The target is a zinc-ribbon 15 domain-containing protein from Sebaldella.

Target sequence: MIIIFGTKNITKNYGVTNKIECPHCHNTEFWHYLKTGLWFTLFWIPIFPLGSSKHFLVCPICNVNIALNGSDREKYRKLAELNQKFTSGKISEEEYRELSNDIQE

Starting binder sequence: SSFKAAVKAFIKSMQQFIIEVVLKLAGGGISEEVKEIIEDIADNNDDIEEILEEMDQQPQEQQQEQQQQIQKIIEKNKKNAEILQKFYDEASS

This is the structural model for those sequences.
Amino acid sequence: MIIIFGTKNITKNYGVTNKIECPHCHNTEFWHYLKTGLWFTLFWIPIFPLGSSKHFLVCPICNVNIALNGSDREKYRKLAELNQKFTSGKISEEEYRELSNDIQE
Amino acid sequence: SSFKAAVKAFIKSMQQFIIEVVLKLAGGGISEEVKEIIEDIADNNDDIEEILEEMDQQPQEQQQEQQQQIQKIIEKNKKNAEILQKFYDEASS
């Protein structure tokens, strides 16, 4: 059997976070949390990442991005996950408000 | 810590398992259903690894929440592995 392997750069969109005034276009919109990294592939299927991924927020209007490090990364990741749960109907509006306030504090 | 060591061993076993599944099924073509489950395992492993990398930098209360978060993801991958095992066993018959 011929074994086929390679690498692929993969970007995952975790969804919206907060309204942020963009430093480049000055619009205030919900920014998206993105993660991108290089992956080892086996028969074109991603198996594990090769090194550290980059985490950033992207302005939905002009696509400028802001890198996330440390506690900012965790805060915005939690917020993006919470927003997805709310949008998909997995939590109530009251649960969303309470959990959202806890994350942003 | 013994928790981190156990979790890293679990990640490794999942990586080894999905590699085995891919090599077993590659000759006959890997269905989209099987591919999605493999990708879920790989993505979940990555999520666990990232939580582990940041865990020591957090207060004790946050570390407890992260530990519980990791356990939930491990359970997802155990279920995914059970499904993949069925495809693997079926291909062996």

Every structure and every effect on binding described here comes from computation, not from experiment.

## Step 1: Q15V

Gln15, in the binder's first helix, rests against target Phe48. Predicted affinity for Q15V: essentially unaltered. Valine keeps the contact, which suggests that it needs only a little nonpolar surface. The starting design remains the parent, the best design so far.

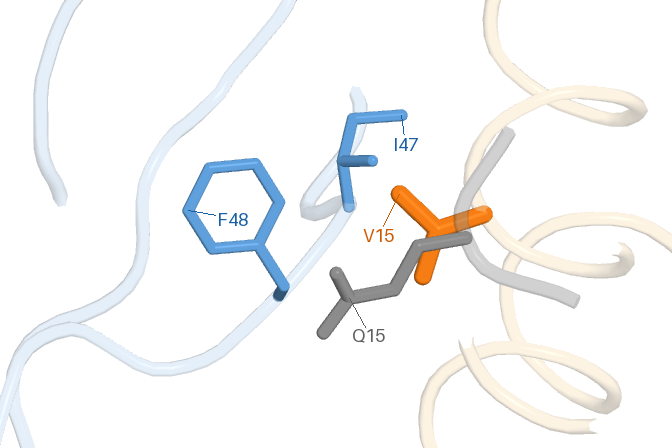
Q15V near target Ile47 and Phe48, with the old side chain gray, the new one orange and target residues blue. Only one of the repeated predictions is pictured each time, with dashes for its possible hydrogen bonds; only those that persist from model to model count as bonds in the text.

## Step 2: L23W/D46E

Binder Leu23 covers target Met1, Ile3 and Leu42, while Asp46, in helix 2, forms a salt bridge with target Lys35 and touches Trp39. Bearing both substitutions, the binder is predicted to bind with about the same strength.

Trp23 keeps target Leu42 but trades the other two for Ile4 and Phe43. Glu46 retains both partners and adds target Pro49 and a hydrogen bond to Ser53, while binder Glu50 loses its salt bridge to target Lys35. Gains and losses may cancel. The parent stays.

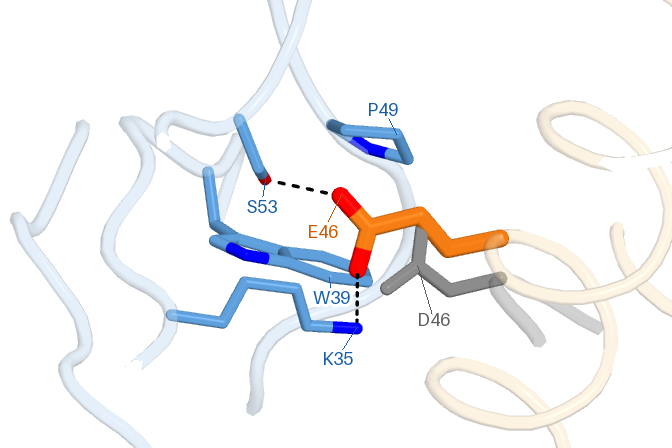
D46E with target Lys35, Trp39, Pro49 and Ser53.

## Step 3: I18L/E65D

Binder Ile18 lies against target Ile47; Glu65, in helix 3, has no lasting partner on the target. With I18L/E65D in place, the modelled binder holds the target much as before. Leu18 still meets Ile47, although binder Ile19 no longer does, and Asp65 remains free. Both substitutions preserve the side chain's character, which probably explains the tolerance. Neither is kept.

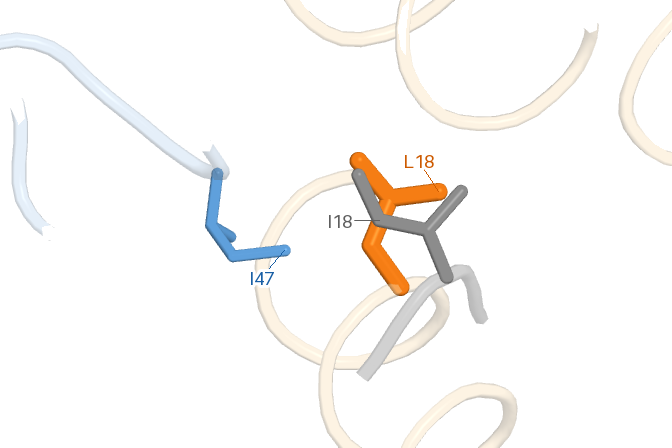
I18L beside target Ile47.

## Step 4: A42L

Binder Ala42, in helix 2, sits against target Trp39 and Ile47. This substitution badly hurts predicted binding and is dropped.

Leu42 only grazes target Trp39, Pro46 and Ile47. Binder Ile18, Glu39 and Asp46 lose their packing on the same three residues, and new contacts elsewhere do not compensate. The likely reason is that alanine lets the helix lie close, whereas a larger side chain props it away.

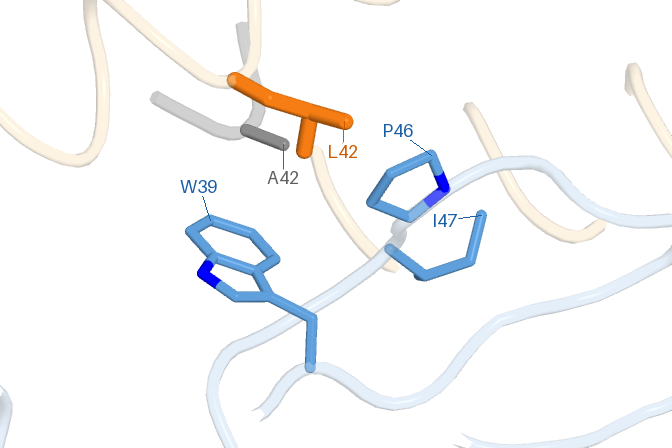
A42L with target Trp39, Pro46 and Ile47.

## Step 5: D46L/E50P

Binder Asp46 and Glu50 both pair with target Lys35; Asp46 also touches Trp39, and Glu50 hydrogen-bonds to His55. Were the binder to take on D46L/E50P, the predicted result would be a large loss of binding.

No reliable bound arrangement emerges, so there are no new contacts to read. Two charges facing the lysine are gone, and proline may disrupt helix 2, but these effects cannot be separated. The parent stays.

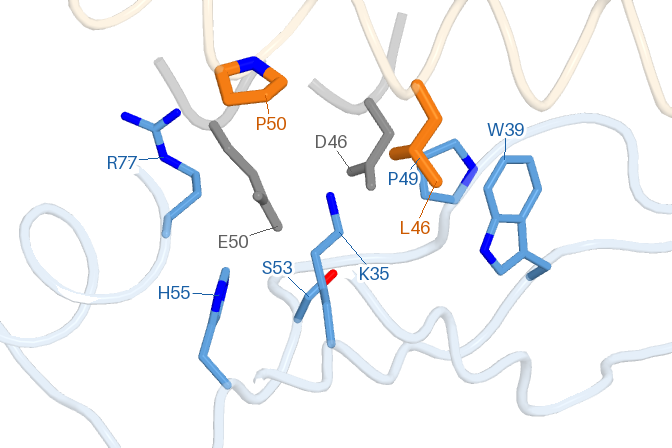
D46L/E50P near target Lys35, Trp39 and His55.

## Step 6: I19L/E50Q

Binder Ile19 touches target Leu42 and Ile47, and Glu50 engages target Lys35 and His55. Computed against the parent, I19L/E50Q is roughly flat for binding.

Leu19 keeps only Ile47. Gln50 hydrogen-bonds to target Tyr14, Tyr33 and Lys35 and leans on Arg77. Binder Asp47 gains a salt bridge to target Lys12, and binder Glu54 and Gln58 engage target Glu74. These polar contacts may make up for the lost charge. The pair is not kept.

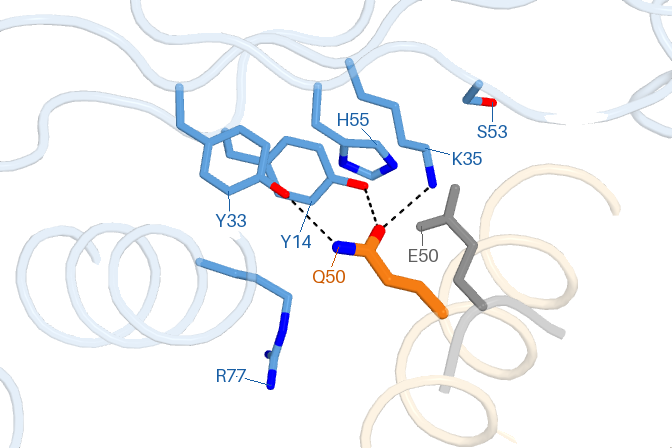
E50Q with target Tyr14, Tyr33, Lys35, His55 and Arg77.

## Step 7: E65R/Q69A

Neither Glu65 nor Gln69, both in binder helix 3, holds a consistent contact with the target. Expected affinity for E65R/Q69A: about unaltered. Arg65 and Ala69 also find no partner, which is probably why even a charge reversal matters little. The parent stays.

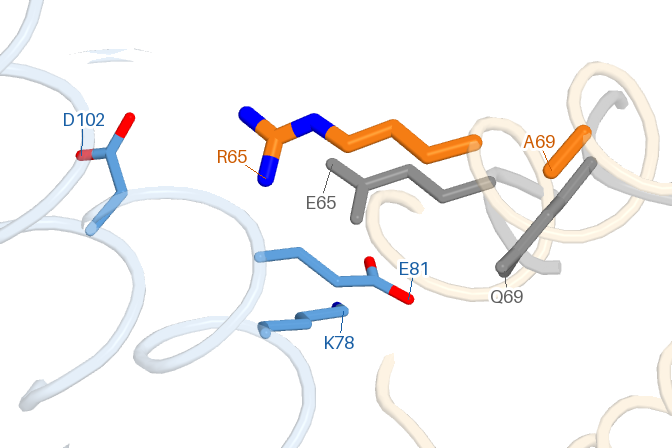
E65R/Q69A with target Lys78, Glu81 and Asp102.

## Step 8: E54S

Binder Glu54, in helix 2, lies close to the like charge of target Glu74. Bearing E54S, the binder is modelled to bind about as strongly as the parent. Serine removes the charge but makes no lasting contact, so any repulsion may have been mild. The substitution is set aside.

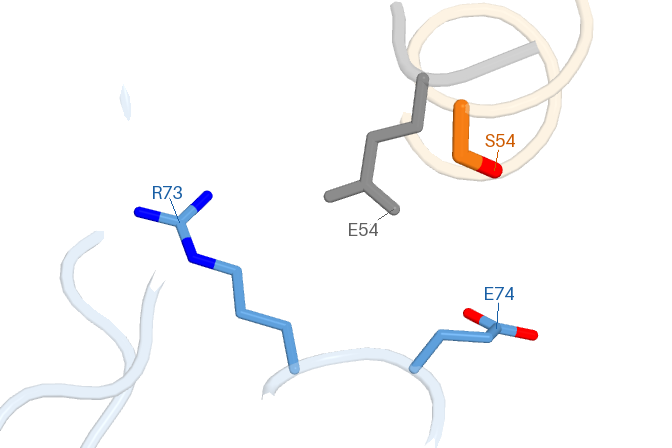
E54S near target Arg73 and Glu74.

## Step 9: I19Y/A42F

Binder Ile19 and Ala42 both touch target Ile47, with Ile19 also on Leu42 and Ala42 on Trp39. Once I19Y/A42F is introduced, the binder is predicted to bind far more loosely.

The model cannot place this variant on the target with confidence. Two aromatic rings probably crowd a closely fitted surface, though this step cannot apportion the blame. Both are discarded.

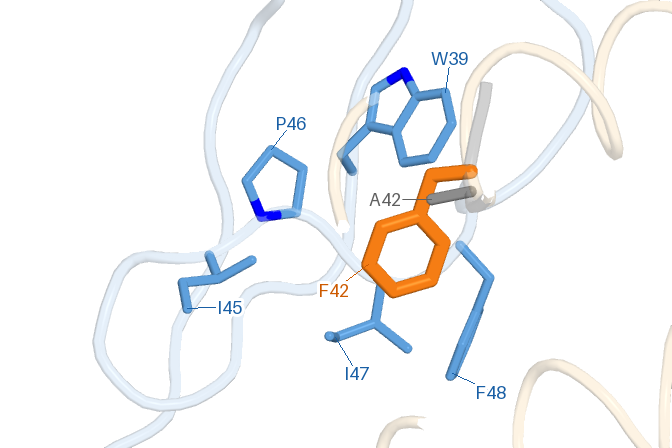
A42F, with the variant laid onto the parent's pose, near target Trp39, Pro46 and Ile47.

## Step 10: E54Q

The parent's Glu54 neighbors the acidic target Glu74. Replacing it with glutamine does little to predicted binding. Gln54 just brushes target Gly70 and Arg73. As with serine, neutralizing this position brings no evident benefit, and the parent stays.

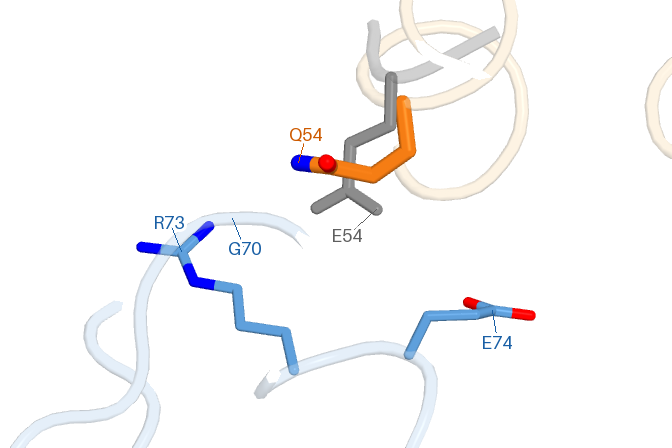
E54Q with target Gly70, Arg73 and Glu74.

## Step 11: I38Y

Binder Ile38, in helix 2, rests on target Ile45. Were it to become tyrosine, the expected result would be a severe loss of binding.

Tyr38 still touches Ile45, but binder Ala42 loses target Ile47 and Leu23 loses target Ile3. Binder Val22 reaches Ile45 and Asp43 pairs with target Lys35, without rescuing the design. The bulky ring seems to shift how the helices sit on the hydrophobic patch. Ile38 is retained.

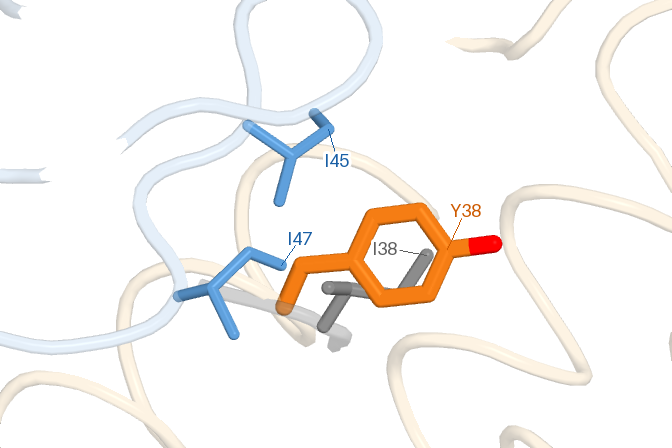
I38Y beside target Ile45 and Ile47.

## Step 12: E39P/D46T

Binder Glu39 lies against target Pro46, and Asp46 engages target Lys35 and Trp39. Computed against the parent, E39P/D46T is plainly negative for binding.

Pro39 touches target Ile45 and Pro46, and Thr46 touches Trp39 and Pro49. Binder positions 46 and 50 both lose their salt bridges to target Lys35, although Asp43 gains one. The missing charge, strain from proline in the helix, or both could be responsible. The parent stays.

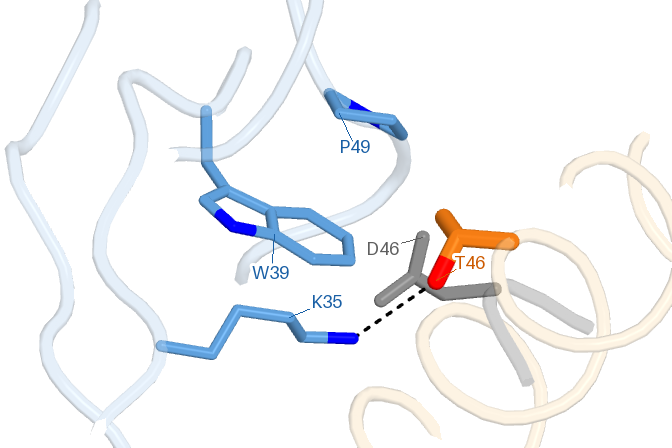
D46T with target Lys35, Trp39 and Pro49.

## Step 13: E50D

Binder Glu50 packs against target Lys35, forms a salt bridge with it and hydrogen-bonds to His55. Predicted affinity for E50D: improved. This variant becomes the parent.

Asp50 keeps only the salt bridge. Elsewhere, binder Asp47 pairs with target Lys12, Glu53 pairs with target Arg73, and Glu54 settles against target Glu74. The shorter acid may let helix 2 fit this charged surface better. Each added contact has also appeared in a variant that did not improve, so none alone explains the gain.

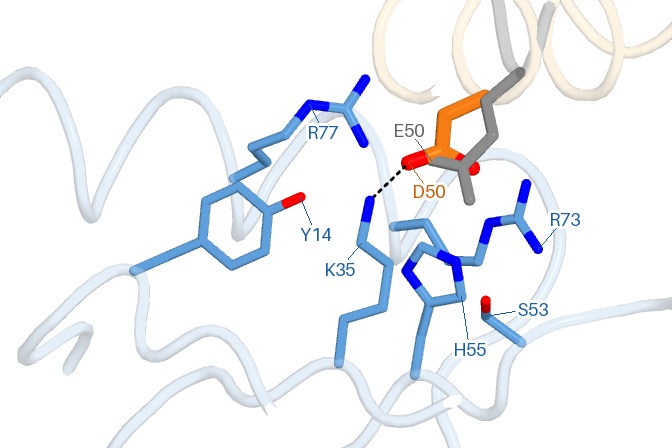
E50D with target Lys35, His55, Arg73 and Arg77.

## Step 14: K8R

Lys8, in binder helix 1, has no regular contact with the target. Bearing K8R, the binder is expected to bind with much the same strength. Arg8 keeps the charge and likewise stays clear of the target. A new hydrogen bond from binder Gln57 to the backbone of target Ser71 brings no apparent benefit. The E50D parent stays.

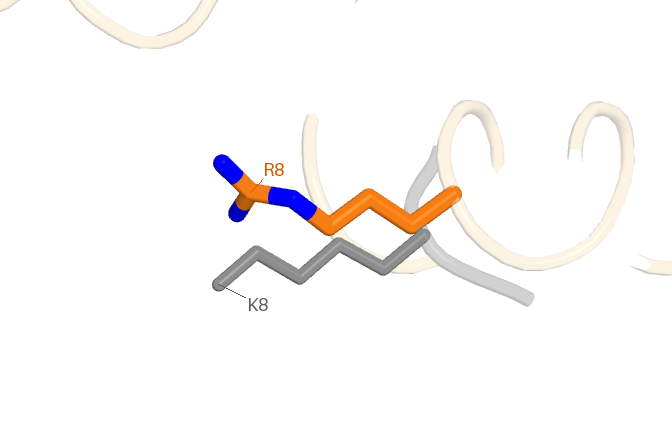
K8R, with no target residue near enough to draw.

## Step 15: Q66H/Q69E

In binder helix 3, Gln66 now hydrogen-bonds to target Glu74, while Gln69 has no settled partner. With Q66H/Q69E in place, the binder is predicted to bind more tightly, and both substitutions join E50D in the new parent.

His66 keeps the hydrogen bond and also packs against Glu74. Glu69 forms a salt bridge with target Arg77, despite lying near the acidic Glu81. In helix 2, binder Asp47 gains a hydrogen bond to target Tyr14, Asp50 gains a backbone hydrogen bond with Arg73, and Ile51 meets Arg77. The pair plausibly secures the binder against this charged target helix, but neither substitution is tested alone.

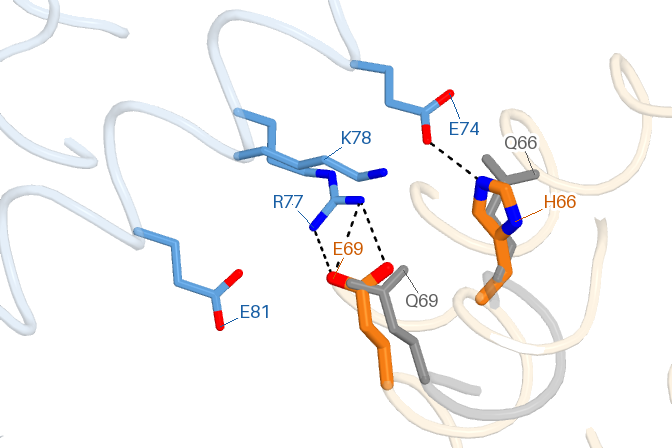
Q66H/Q69E with target Glu74, Arg77, Lys78 and Glu81.

## Step 16: Q58F

Gln58, in the binder loop after helix 2, only skims target Glu74. Phenylalanine here leaves predicted binding about where it was. The ring makes equally faint contact, probably because the position is peripheral and the acid offers little hydrophobic surface. It is not carried forward.

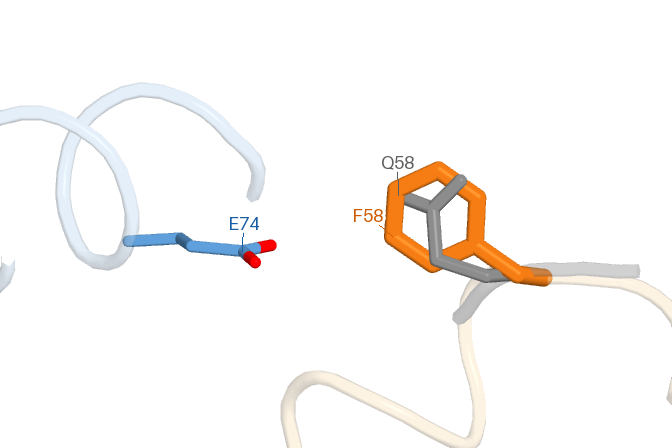
Q58F near target Glu74.

## Step 17: A42F

Binder Ala42 still sits against target Trp39 and Ile47. Were the parent to take on A42F alone, the modelled result would be a clear loss of binding.

Phe42 touches target Trp39 and Pro46 but not Ile47. Binder Ile18, Lys35 and Glu39 lose target Ile47, Ile45 and Pro46, respectively. As with leucine, extra bulk appears to disturb the surrounding packing. The parent stays.

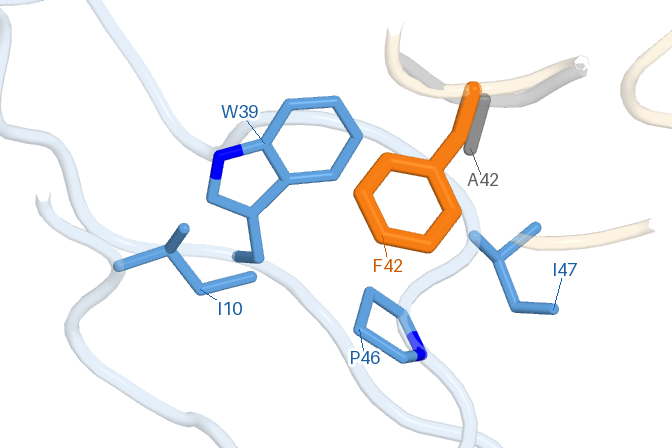
A42F with target Trp39, Pro46 and Ile47.

## What the target wants

The best design carries E50D/Q66H/Q69E. It is predicted to bind far better than the starting design, and its interface is modelled with confidence.

Final binder sequence: SSFKAAVKAFIKSMQQFIIEVVLKLAGGGISEEVKEIIEDIADNNDDIEDILEEMDQQPQEQQQEHQQEIQKIIEKNKKNAEILQKFYDEASS

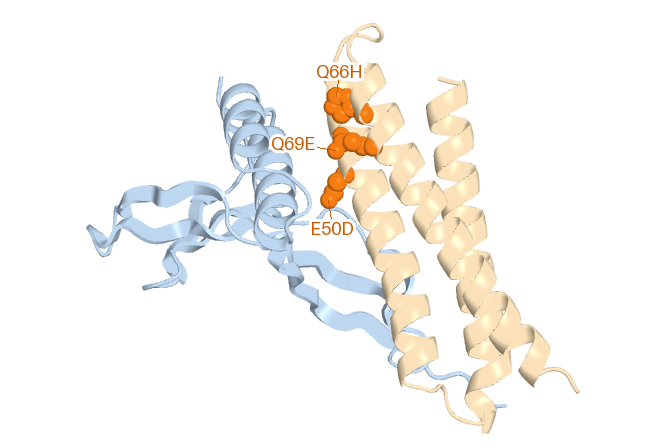
The final complex, with the target pale blue, the binder pale orange and side chains that differ from the start as orange spheres.

The predictions favor a close hydrophobic fit over target Trp39, Leu42, Phe43 and Ile45 through Phe48. Binder Ile18, Ile19, Val22, Leu23, Ala26, Ile30, Ile38 and Ala42 supply most of it. Position 42 does best small, and position 38 prefers isoleucine to tyrosine. Positions 15, 18, 19 and 23 tolerate the aliphatic or, at 23, tryptophan replacements tried, without gain.

Beside that patch, the predictions favor acids facing the target's basic residues. Binder Asp46, Asp47 and Asp50 surround target Lys35, with aspartate the best residue tried at 50. Binder Glu53, Glu54, Glu65 and Glu69 pair with target Arg73, Arg77 or Lys78, and His66 meets target Glu74.

The changes to avoid are added bulk at binder positions 38 and 42 and, less certainly, proline in helix 2 or loss of the acid at 46, which are only tested together.